A binder for this site has to satisfy two kinds of chemistry at once. The target is RuvA from Paenibacillaceae, a protein that helps bacteria process Holliday junctions. The patch in question has a greasy strip (Ala172, Leu173, Met201, Leu205, Phe209) edged with charge: acids at Glu165, Glu168 and Asp198, bases at Arg164 and Lys202. A loop with Gly174 and Tyr175 closes one end. Nothing here comes from the lab: the structures are modelled, and each effect is called from a prediction model's score for the interface.

Target sequence: MIDYVKGRVVHLDTEYIVVDVRDIGYQVYTPNPYQFAKHDEAITVYTHHHVREDATLLFGFATREEQRMFRTLLDVSGIGPRVALGILAGGKPDAVAAAIRQENISFLTKLPGIGKKTAQRMILDLKDKLEAVSGGFSITADGVAFDTPQPAFEVAGEGGIAWREAREGLSALGYTSAELDRAWQGMKDKVTPDETVDALMKRALGQLFKG

The starting binder is a small helical protein. Helix 1 supplies most of the modelled contacts, and helix 2 adds Leu35, Gln39 and Arg42. It is the first current lead.

Starting binder: SARRRRRQVRLFTRAMRVLMSMFEEVEVTPESIALMKAQKDRLIAFYKREDIPPTPDTLAYIERVERIVRANQ

This is the structural model for those sequences.
């Protein structure tokens, strides 16, 4: 697995750069090829080695943060390498991570190739994997979210703390954010304030079965 | 993290119990069998994606769905 290449950029294209590493030109697809135009010296490009049946592609980034975010984005259903590159061309890793943690649909849908359904999937799949850090984002090796300072109890979203927990459980069964949002819209007017997490899960599964 | 993984397993197990209790009361029809198969496939995909071992409750659900499918072929 190629983790990085170190060399001079000898060619720029609209979608990739060529990095000369001891007389081997590595074609590296990157969010912003022209960010490398000013460098005459050897640089380190952090890579993701992507293998398909018909190709081996090398994706590359100026920072470890971008490399980690790219790999994280590929875990989301409906996000392939081209869409993930577009996301990183449109937003810095920390801005993307913050938008995911804050469930900022408006920001995410402005990214290239990201509609409401994909933005909701990004939030559902990635919110727990991302941690808040001052001035940056990171995925820890153990996946612990870094979320401080935190209130004495969590602030409830739409549907309250019970729905948030029910939603997380249903997400763990493999339901998408879009499916869960539709289920909630179909049931929210019938939900009583004292319903348990289990009761909400049952109502939501009933909606999901109709669907 | 071990903490995040334990939370995911706990929430998954809770959702699984609710799902199984709903299917205990469902009439076996071609439509409900298709639903059970679809939910089973989502569970299998989840275990693959998260790289975690199935819980006893999950295995019991999968076995139950497979028995119902065989009995109604």

### Mutant 1: positions 28, 39 and 56

Sort the mutant with V28P, Q39E and P56E into one of three bins: stronger binder, weaker binder, or no change. In the current lead, Gln39 hydrogen-bonds to the target's Tyr175 and packs against it. Val28 and Pro56 make no lasting contact.

Prediction: No change. The lead stays as it was. Glu39 keeps the hydrogen bond to Tyr175 but loses the packing, and the pose shifts. Glu is about the size of Gln and still polar, which probably explains why the swap is tolerated.

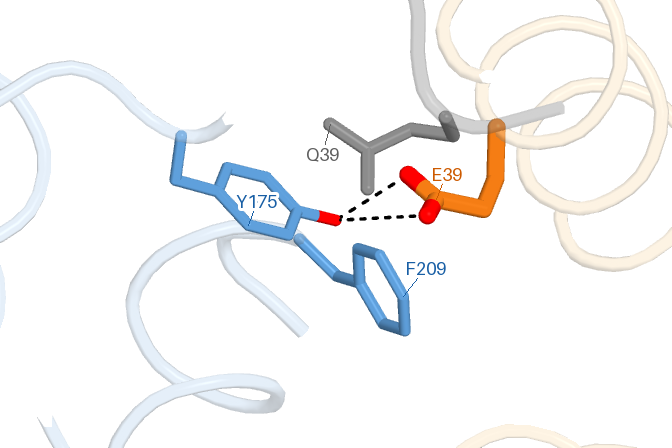
Q39E on the binder, near the target's Tyr175 and Phe209. Here and below, any dashes link polar atoms that lie close in one sampled model; the text counts only contacts that most of the models share.

### Mutant 2: positions 7, 14, 15 and 46

Does combining R7E, R14K, A15G and F46Y reduce the binder's affinity for the target? Arg7 pairs with Glu168, though it sits near the like-charged Arg164. Arg14 pairs with Asp198 and packs on Val197 and Met201. Ala15 packs on Gly169, Leu173 and Met201, while Phe46 only grazes Ala172.

Prediction: No, it leaves it as is, and the lead is kept. Lys14 holds all of Arg14's contacts, and Tyr46 still grazes Ala172. Gly15 touches only Leu173 and Met201, lightly. Glu7 now faces the target's Glu165, an unfavorable pairing, but the binder's Arg4 and Arg10 form new salt bridges with Glu168 and Glu165. These may offset the lost charge.

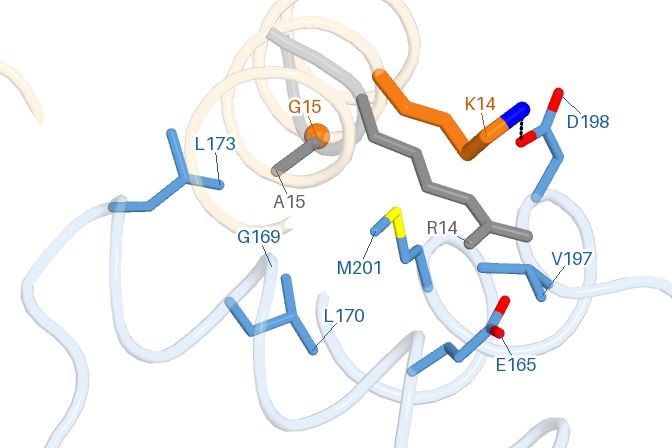
R14K and A15G on the binder, near the target's Glu165, Gly169, Leu170, Leu173, Val197, Asp198 and Met201.

### Mutant 3: positions 3, 18 and 43

Could R3W, V18E and L43Y together cost the binder some of its grip on the target? Val18 packs on Asp198, Met201 and Lys202. Leu43 brushes Leu173, and Arg3 makes no lasting contact.

Prediction: Yes, the grip loosens, so the lead does not change. The model gives no pose reliable enough to read new contacts from. One likely contributor is V18E, which puts an acid beside the target's Asp198, but the three swaps cannot be separated.

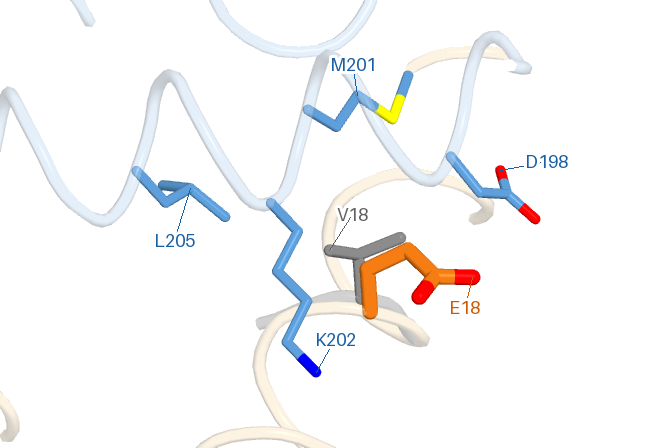
V18E laid onto the earlier design's pose, near the target's Asp198, Met201, Lys202 and Leu205.

### Mutant 4: positions 8, 21 and 35

Rate the set Q8R, S21R and L35I as positive, negative, or null for affinity. Leu35 packs on Phe209, Gln8 lightly touches Ala172, and Ser21 has no lasting contact.

Prediction: Positive, most likely. All three swaps are carried forward in a new lead. The listed contacts barely differ: Ile35 still packs on Phe209, Arg8 still touches Ala172 lightly, and Arg21 reaches nothing steadily. The pose shifts, but the contacts do not explain the gain. Extra positive charge facing an acid-edged site may help.

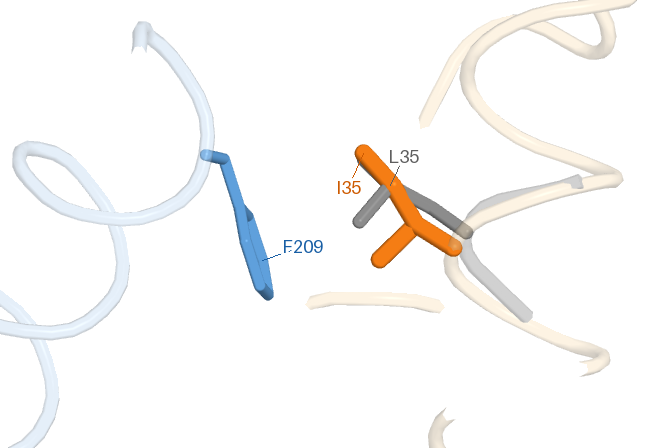
L35I, with the old binder laid onto the new pose, near the target's Phe209.

### Mutant 5: positions 11, 15, 16 and 18

If you have time, could you check for me whether L11S, A15F, M16A and V18M together give the target a stronger partner than the current lead? Leu11 packs on Glu168, and Ala15 on Gly169, Leu173 and Met201. Met16 touches Leu173 lightly. Val18 packs on Asp198, Met201 and Lys202.

Prediction: No, a much weaker one, and the lead remains in place. No trustworthy pose comes back, so the new contacts are unknown. A15F probably matters, since a bulky ring replaces a small side chain in a packed spot, but four swaps at once leave the blame shared.

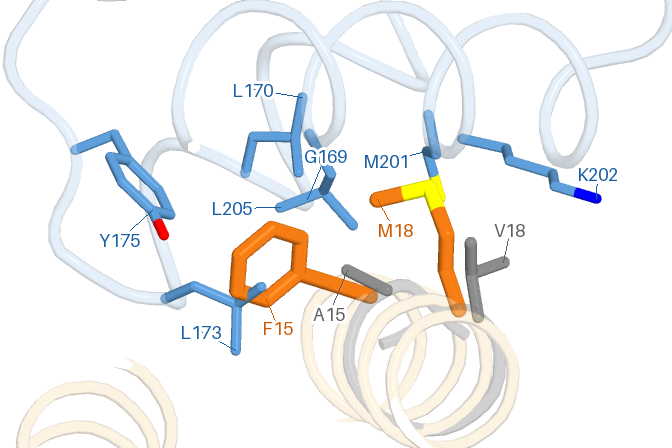
A15F and V18M laid onto the earlier design's pose, near the target's Gly169, Leu170, Leu173, Tyr175, Met201, Lys202 and Leu205.

### Mutant 6: position 46

Weaker or stronger: the binder with F46Y? This is a single swap on helix 2, where Phe46 packs on the target's Ala172.

Prediction: Neither, and the lead is unchanged. Tyr46 packs on Ala172 too. Nearby, Gln39 gains a hydrogen bond to the backbone of Leu173, and Arg42 trades its packing on Leu173 for a salt bridge with Glu179. The aromatic ring is retained, which likely accounts for the level result.

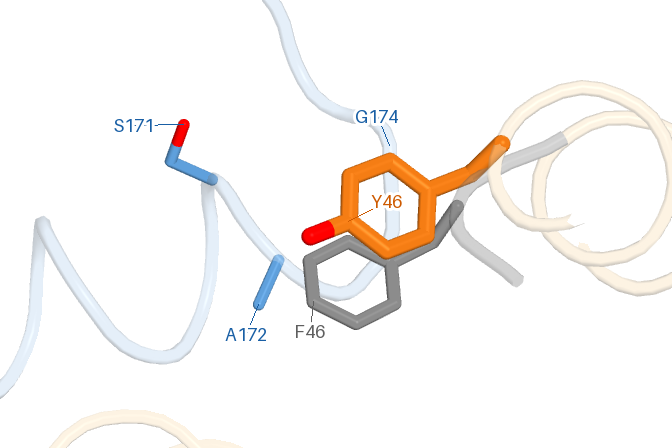
F46Y, with the old binder laid onto the new pose, near the target's Ser171, Ala172 and Gly174.

### Mutant 7: position 4

Sort R4L into one of three bins: stronger binder, weaker binder, or no change. Arg4, near the start of helix 1, makes no lasting contact with the target.

Prediction: No change, so the lead carries on. Leu4 makes no steady contact either, although the pose shifts. With nothing held before or after, losing the charge here probably matters little.

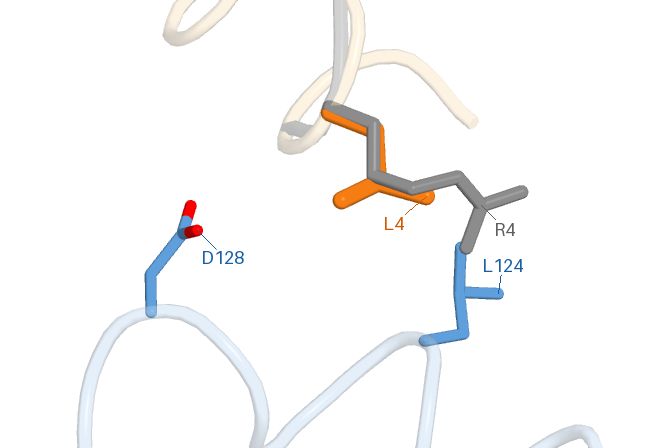
R4L, with the old binder laid onto the new pose, near the target's Leu124 and Asp128.

### Mutant 8: position 19

Does L19V reduce the binder's affinity for the target? Leu19, on helix 1, packs on Leu205 and Phe209.

Prediction: No, it raises it, and L19V joins the lead. Val19 keeps Leu205 but lets go of Phe209. In the shifted pose the binder's Val18 now packs on Leu205, and its Gln39 on Phe209. The smaller side chain may let its neighbors settle closer. As the only swap made, L19V can take the credit.

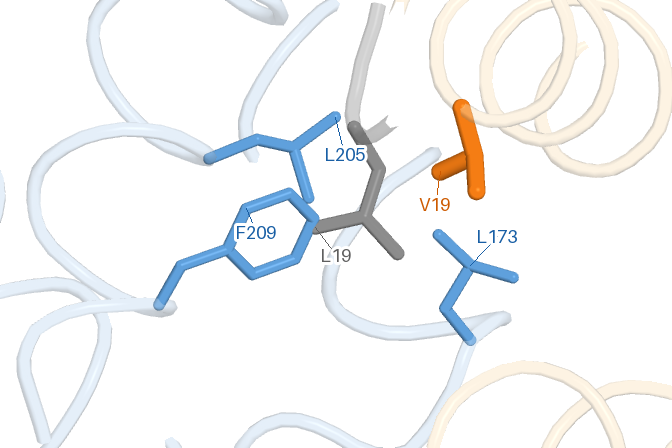
L19V on the binder, near the target's Leu173, Leu205 and Phe209.

### Mutant 9: positions 11, 12 and 43

Could L11H, F12Y and L43Q together cost the binder some of its grip on the target? Leu11 packs on Glu168, Phe12 packs on Ala172 and Leu173, and Leu43 grazes Leu173.

Prediction: Yes, the grip loosens badly, and the lead stands. His11 packs on Glu168 and adds a hydrogen bond to it, and Tyr12 keeps both of its partners. Gln43 touches nothing steadily. The pose shifts, Glu25 gains a salt bridge with Lys202, and the Val18–Leu205 and Gln39–Phe209 contacts disappear. Extra polarity near the greasy strip is a plausible cost, but the contacts alone do not account for so large a drop.

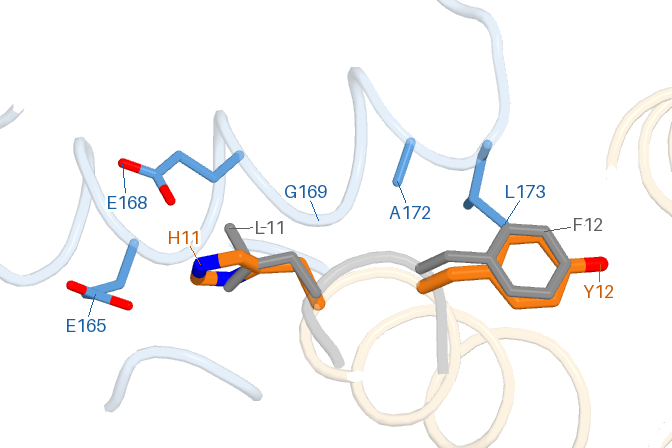
L11H and F12Y, with the old binder laid onto the new pose, near the target's Glu165, Glu168, Gly169, Ala172 and Leu173.

### Mutant 10: positions 4, 12 and 46

Rate the set R4H, F12D and F46Y as positive, negative, or null for affinity. Phe12 packs on Ala172 and Leu173, Phe46 packs on Ala172, and Arg4 has no lasting contact.

Prediction: Negative, most likely, which leaves the lead alone. Asp12 only skims Ala172, Tyr46 moves to Leu173 and Gly174, and His4 touches nothing steadily. New salt bridges (Glu25 with Lys202, Arg42 with Glu179) and Leu43's packing on Leu173 do not rescue it, and Val18 loses Leu205. F46Y is level when tried alone, so suspicion falls on F12D, which sets a charge against a greasy surface.

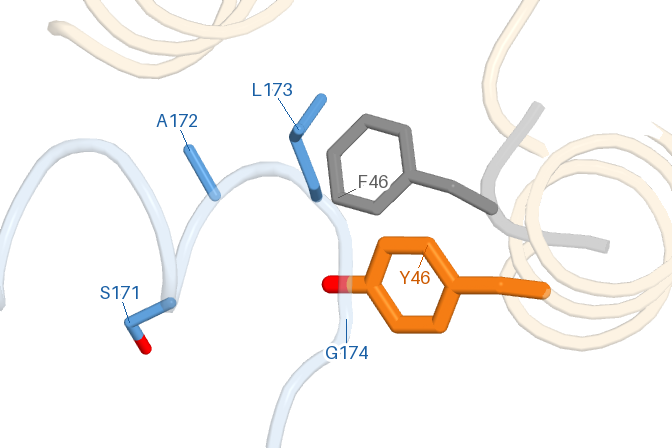
F46Y, with the old binder laid onto the new pose, near the target's Ser171, Ala172, Leu173 and Gly174.

### Mutant 11: positions 12, 26 and 38

If you have time, could you check for me whether F12M, V26A and A38D give the target a stronger partner than the current lead? Phe12 packs on Ala172 and Leu173. Val26 and Ala38 make no lasting contact.

Prediction: Yes, a stronger partner, and all three swaps enter the lead. Met12 packs on the same two residues, Asp38 lightly meets Tyr175, and Ala26 touches nothing. As the pose shifts, Leu11 reaches Glu165 and Leu43 packs on Leu173, while Ala15 loses Gly169. Met is greasy and flexible, so it may suit this surface, but the gain belongs to the set.

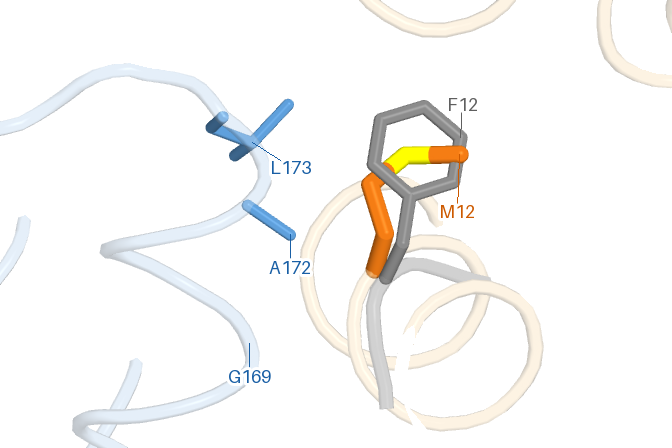
F12M, with the old binder laid onto the new pose, near the target's Gly169, Ala172 and Leu173.

### Mutant 12: position 23

Weaker or stronger: the binder with F23L? Phe23, near the end of helix 1, packs on the target's Phe209.

Prediction: Weaker, and the lead keeps Phe23. Leu23 has no steady contact with the target. Leu11 also loses Glu165, and Arg42 loses its hydrogen bond to the backbone of Leu173. In this setting the smaller, non-aromatic side chain probably falls short of Phe209.

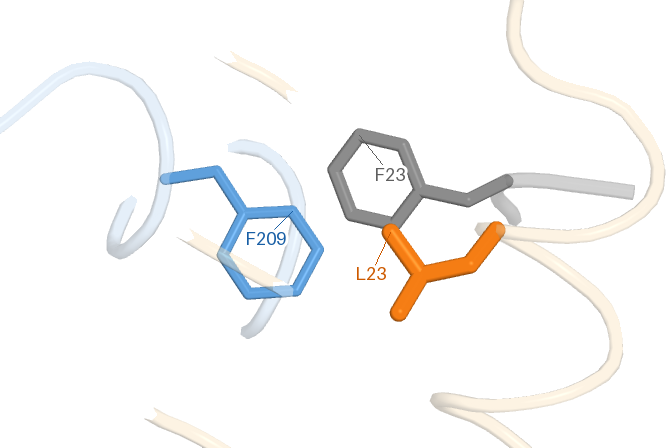
F23L on the binder, near the target's Phe209.

### Mutant 13: position 25

Sort E25D into one of three bins: stronger binder, weaker binder, or no change. Glu25 lies on helix 1 and makes no lasting contact in the current lead.

Prediction: No change, and the lead is retained. Asp25 makes no steady contact either. The charge is the same and nothing on the target depends on it, which likely explains the result.

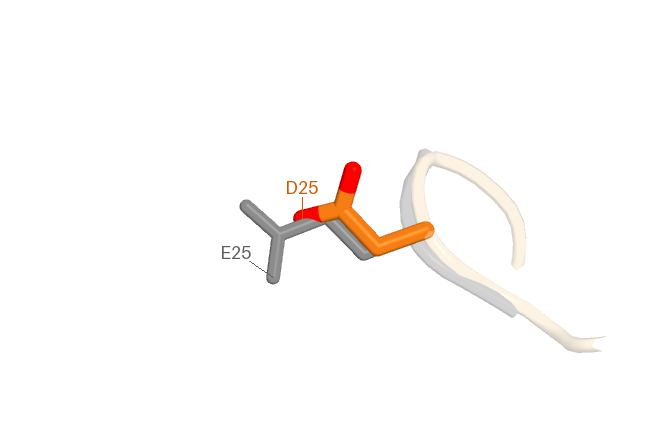
E25D on the binder, with no target residue close enough to be drawn.

### Mutant 14: positions 23, 27, 34 and 43

Does combining F23L, E27P, A34R and L43M reduce the binder's affinity for the target? Phe23 packs on Phe209 and Leu43 on Leu173. Glu27 and Ala34 have no lasting contact.

Prediction: No, it raises it, and all four swaps are carried forward. This time Leu23 does pack on Phe209, in a shifted pose. Met43 touches Leu173 more lightly, Ala15 regains Gly169, and Arg21 loses a salt bridge with Asp198. Pro27 and Arg34 contact nothing steadily. The new pose may be what lets the shorter Leu23 reach, but no single swap can be credited.

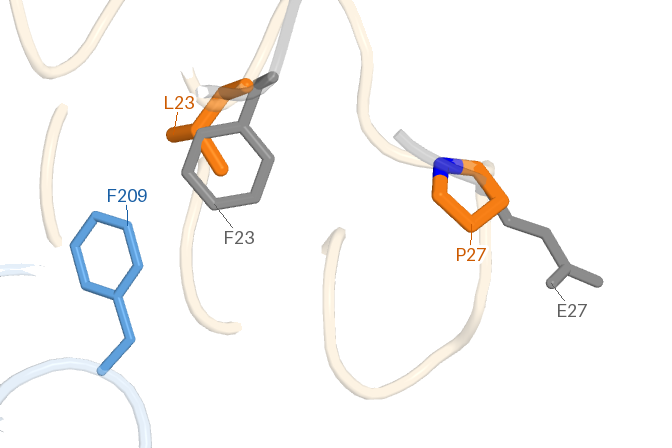
F23L and E27P, with the old binder laid onto the new pose, near the target's Phe209.

### Mutant 15: position 31

Could E31S cost the binder some of its grip on the target? Glu31, on helix 2, makes no lasting contact.

Prediction: No, the grip stays as before, and so does the lead. Ser31 is equally free of steady contacts, so removing the charge probably has little to act on.

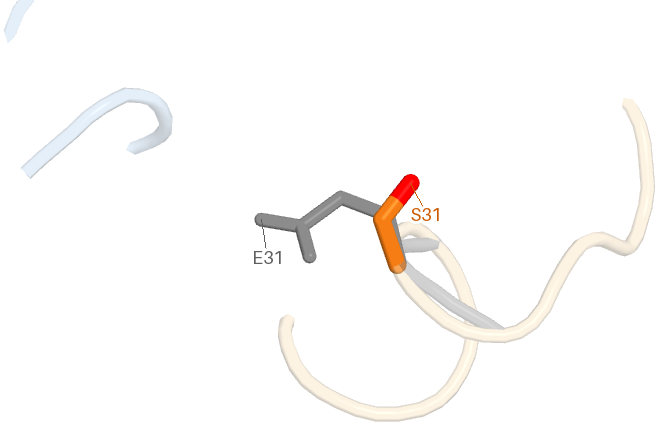
E31S, with the old binder laid onto the new pose and no target residue close enough to be drawn.

### Mutant 16: positions 7, 18 and 42

Rate the set R7Q, V18A and R42M as positive, negative, or null for affinity. Arg7 now pairs with both Glu165 and Glu168, still near Arg164. Val18 packs on Asp198, Met201, Lys202 and Leu205. Arg42 hydrogen-bonds to the backbone of Leu173 and Gly174, and packs on Leu173 and Tyr175.

Prediction: Negative, most likely, and by a wide margin. The lead holds. Gln7 only grazes the two acids, and Ala18 only grazes Met201 and Leu205. Met42 packs on Leu173, Gly174 and Tyr175 but makes no hydrogen bonds. Arg8 gains Ala172, while Arg14 stops packing on Asp198. Lost charge pairing, lost bulk and lost hydrogen bonds could all contribute.

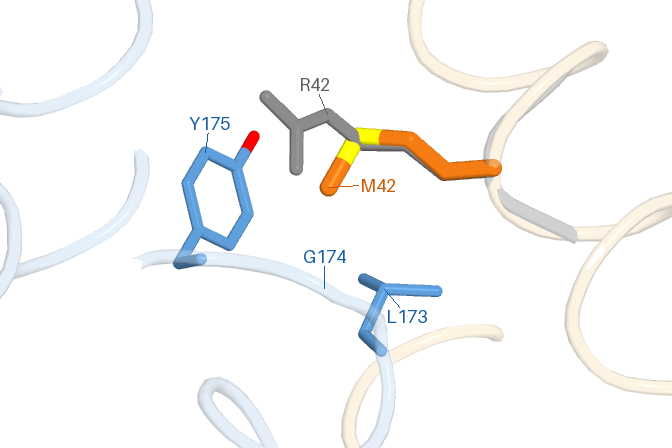
R42M, with the old binder laid onto the new pose, near the target's Leu173, Gly174 and Tyr175.

### Mutant 17: position 12

If you have time, could you check for me whether M12K gives the target a stronger partner than the current lead? Met12 packs on Ala172 and Leu173.

Prediction: No, a far weaker one, and Met12 stays in the lead. Lys12 keeps Ala172 but loses Leu173. Gln39 moves its contacts from Phe209 to Leu173 and Tyr175, and Arg42 loses its hydrogen bond to the backbone of Leu173. A positive charge on a greasy patch is the likely trouble, and here no other swap shares the blame.

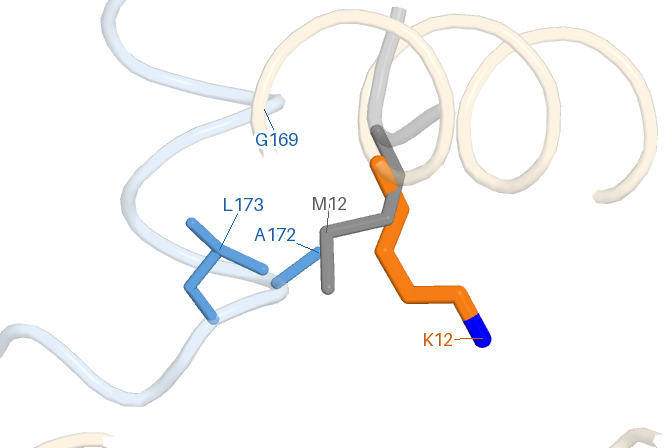
M12K on the binder, near the target's Gly169, Ala172 and Leu173.

### Mutant 18: positions 11, 31, 42 and 49

Weaker or stronger: the binder with L11N, E31N, R42H and R49Q? Leu11 packs on Glu165 and Glu168. Arg42 holds the backbone of Leu173 and Gly174 and packs on Leu173 and Tyr175. Arg49 hydrogen-bonds to the backbone of Ala172, and Glu31 has no lasting contact.

Prediction: Weaker, by a large step, so the lead stands. Asn11 hydrogen-bonds to Glu168 and Asn31 to the backbone of Phe209. His42 only packs, on Leu173 and Gly174, and Gln49 contacts nothing steadily. Arg7 loses Glu165, Gln39 loses Phe209 and Phe46 loses Ala172. The arginines' lost hydrogen bonds probably hurt, though the swaps were not tested apart.

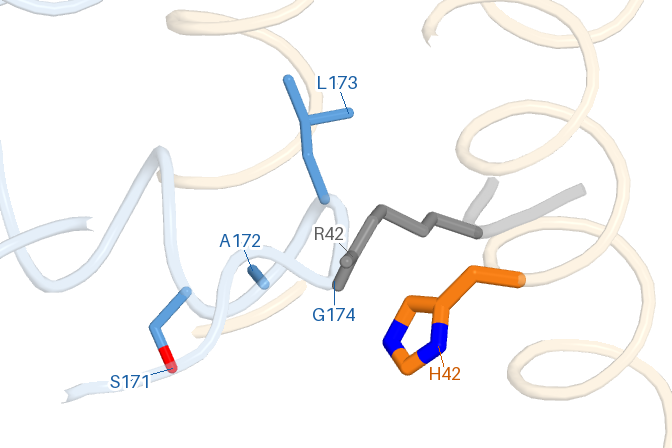
R42H, with the old binder laid onto the new pose, near the target's Ser171, Ala172, Leu173 and Gly174.

### The overall best

The best design is the lead formed at mutant 14. It carries Q8R, F12M, L19V, S21R, F23L, V26A, E27P, A34R, L35I, A38D and L43M, and is predicted to be far better than the starting binder.

Final binder: SARRRRRRVRLMTRAMRVVMRMLEEAPVTPESIRIMKDQKDRMIAFYKREDIPPTPDTLAYIERVERIVRANQ

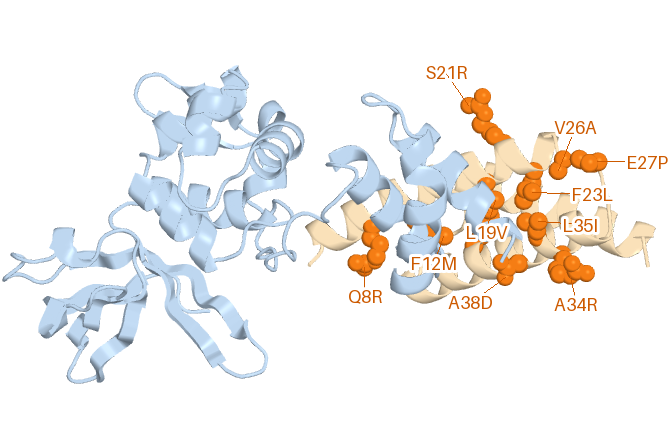
The whole final complex, with the target in pale blue, the binder in pale orange, and the side chains that differ from the start as orange spheres.

### What this target wants from a binder

The predictions favor a greasy stripe along helix 1. Position 12 gives the clearest lesson: Met does well against Ala172 and Leu173, Lys is strongly disfavored on its own, and Asp appears in a losing set. At position 19, Val beats Leu in a clean test. Leu11 and Val18 look worth keeping, since every set that replaced either one lost, though never in isolation. Position 15 seems to want something small: Gly was tolerated in a mixed set, while Phe fell in a bad one.

Phe209 wants greasy partners, supplied by Met22, Leu23 and Ile35. Position 23 depends on its setting, because F23L loses alone yet belongs to a winning set.

Around the edge, basic side chains suit the acids. Arg14 pairs with Asp198, and Lys does the same job in a level set. Arg7 pairs with Glu165 and Glu168, but its evidence is mixed: Glu was tolerated in one set, and Gln sat in a losing one. On helix 2, Arg42 and Arg49 hold the target's backbone, and the sets that replaced them lost. Position 46 accepts Phe or Tyr, and Gln39 offers a polar partner for Tyr175.

What to avoid, on these predictions, is charge facing Ala172 and Leu173, and probably bulk at position 15. Positions 4, 25 and 31, away from the contacts, tolerate single swaps with little predicted effect.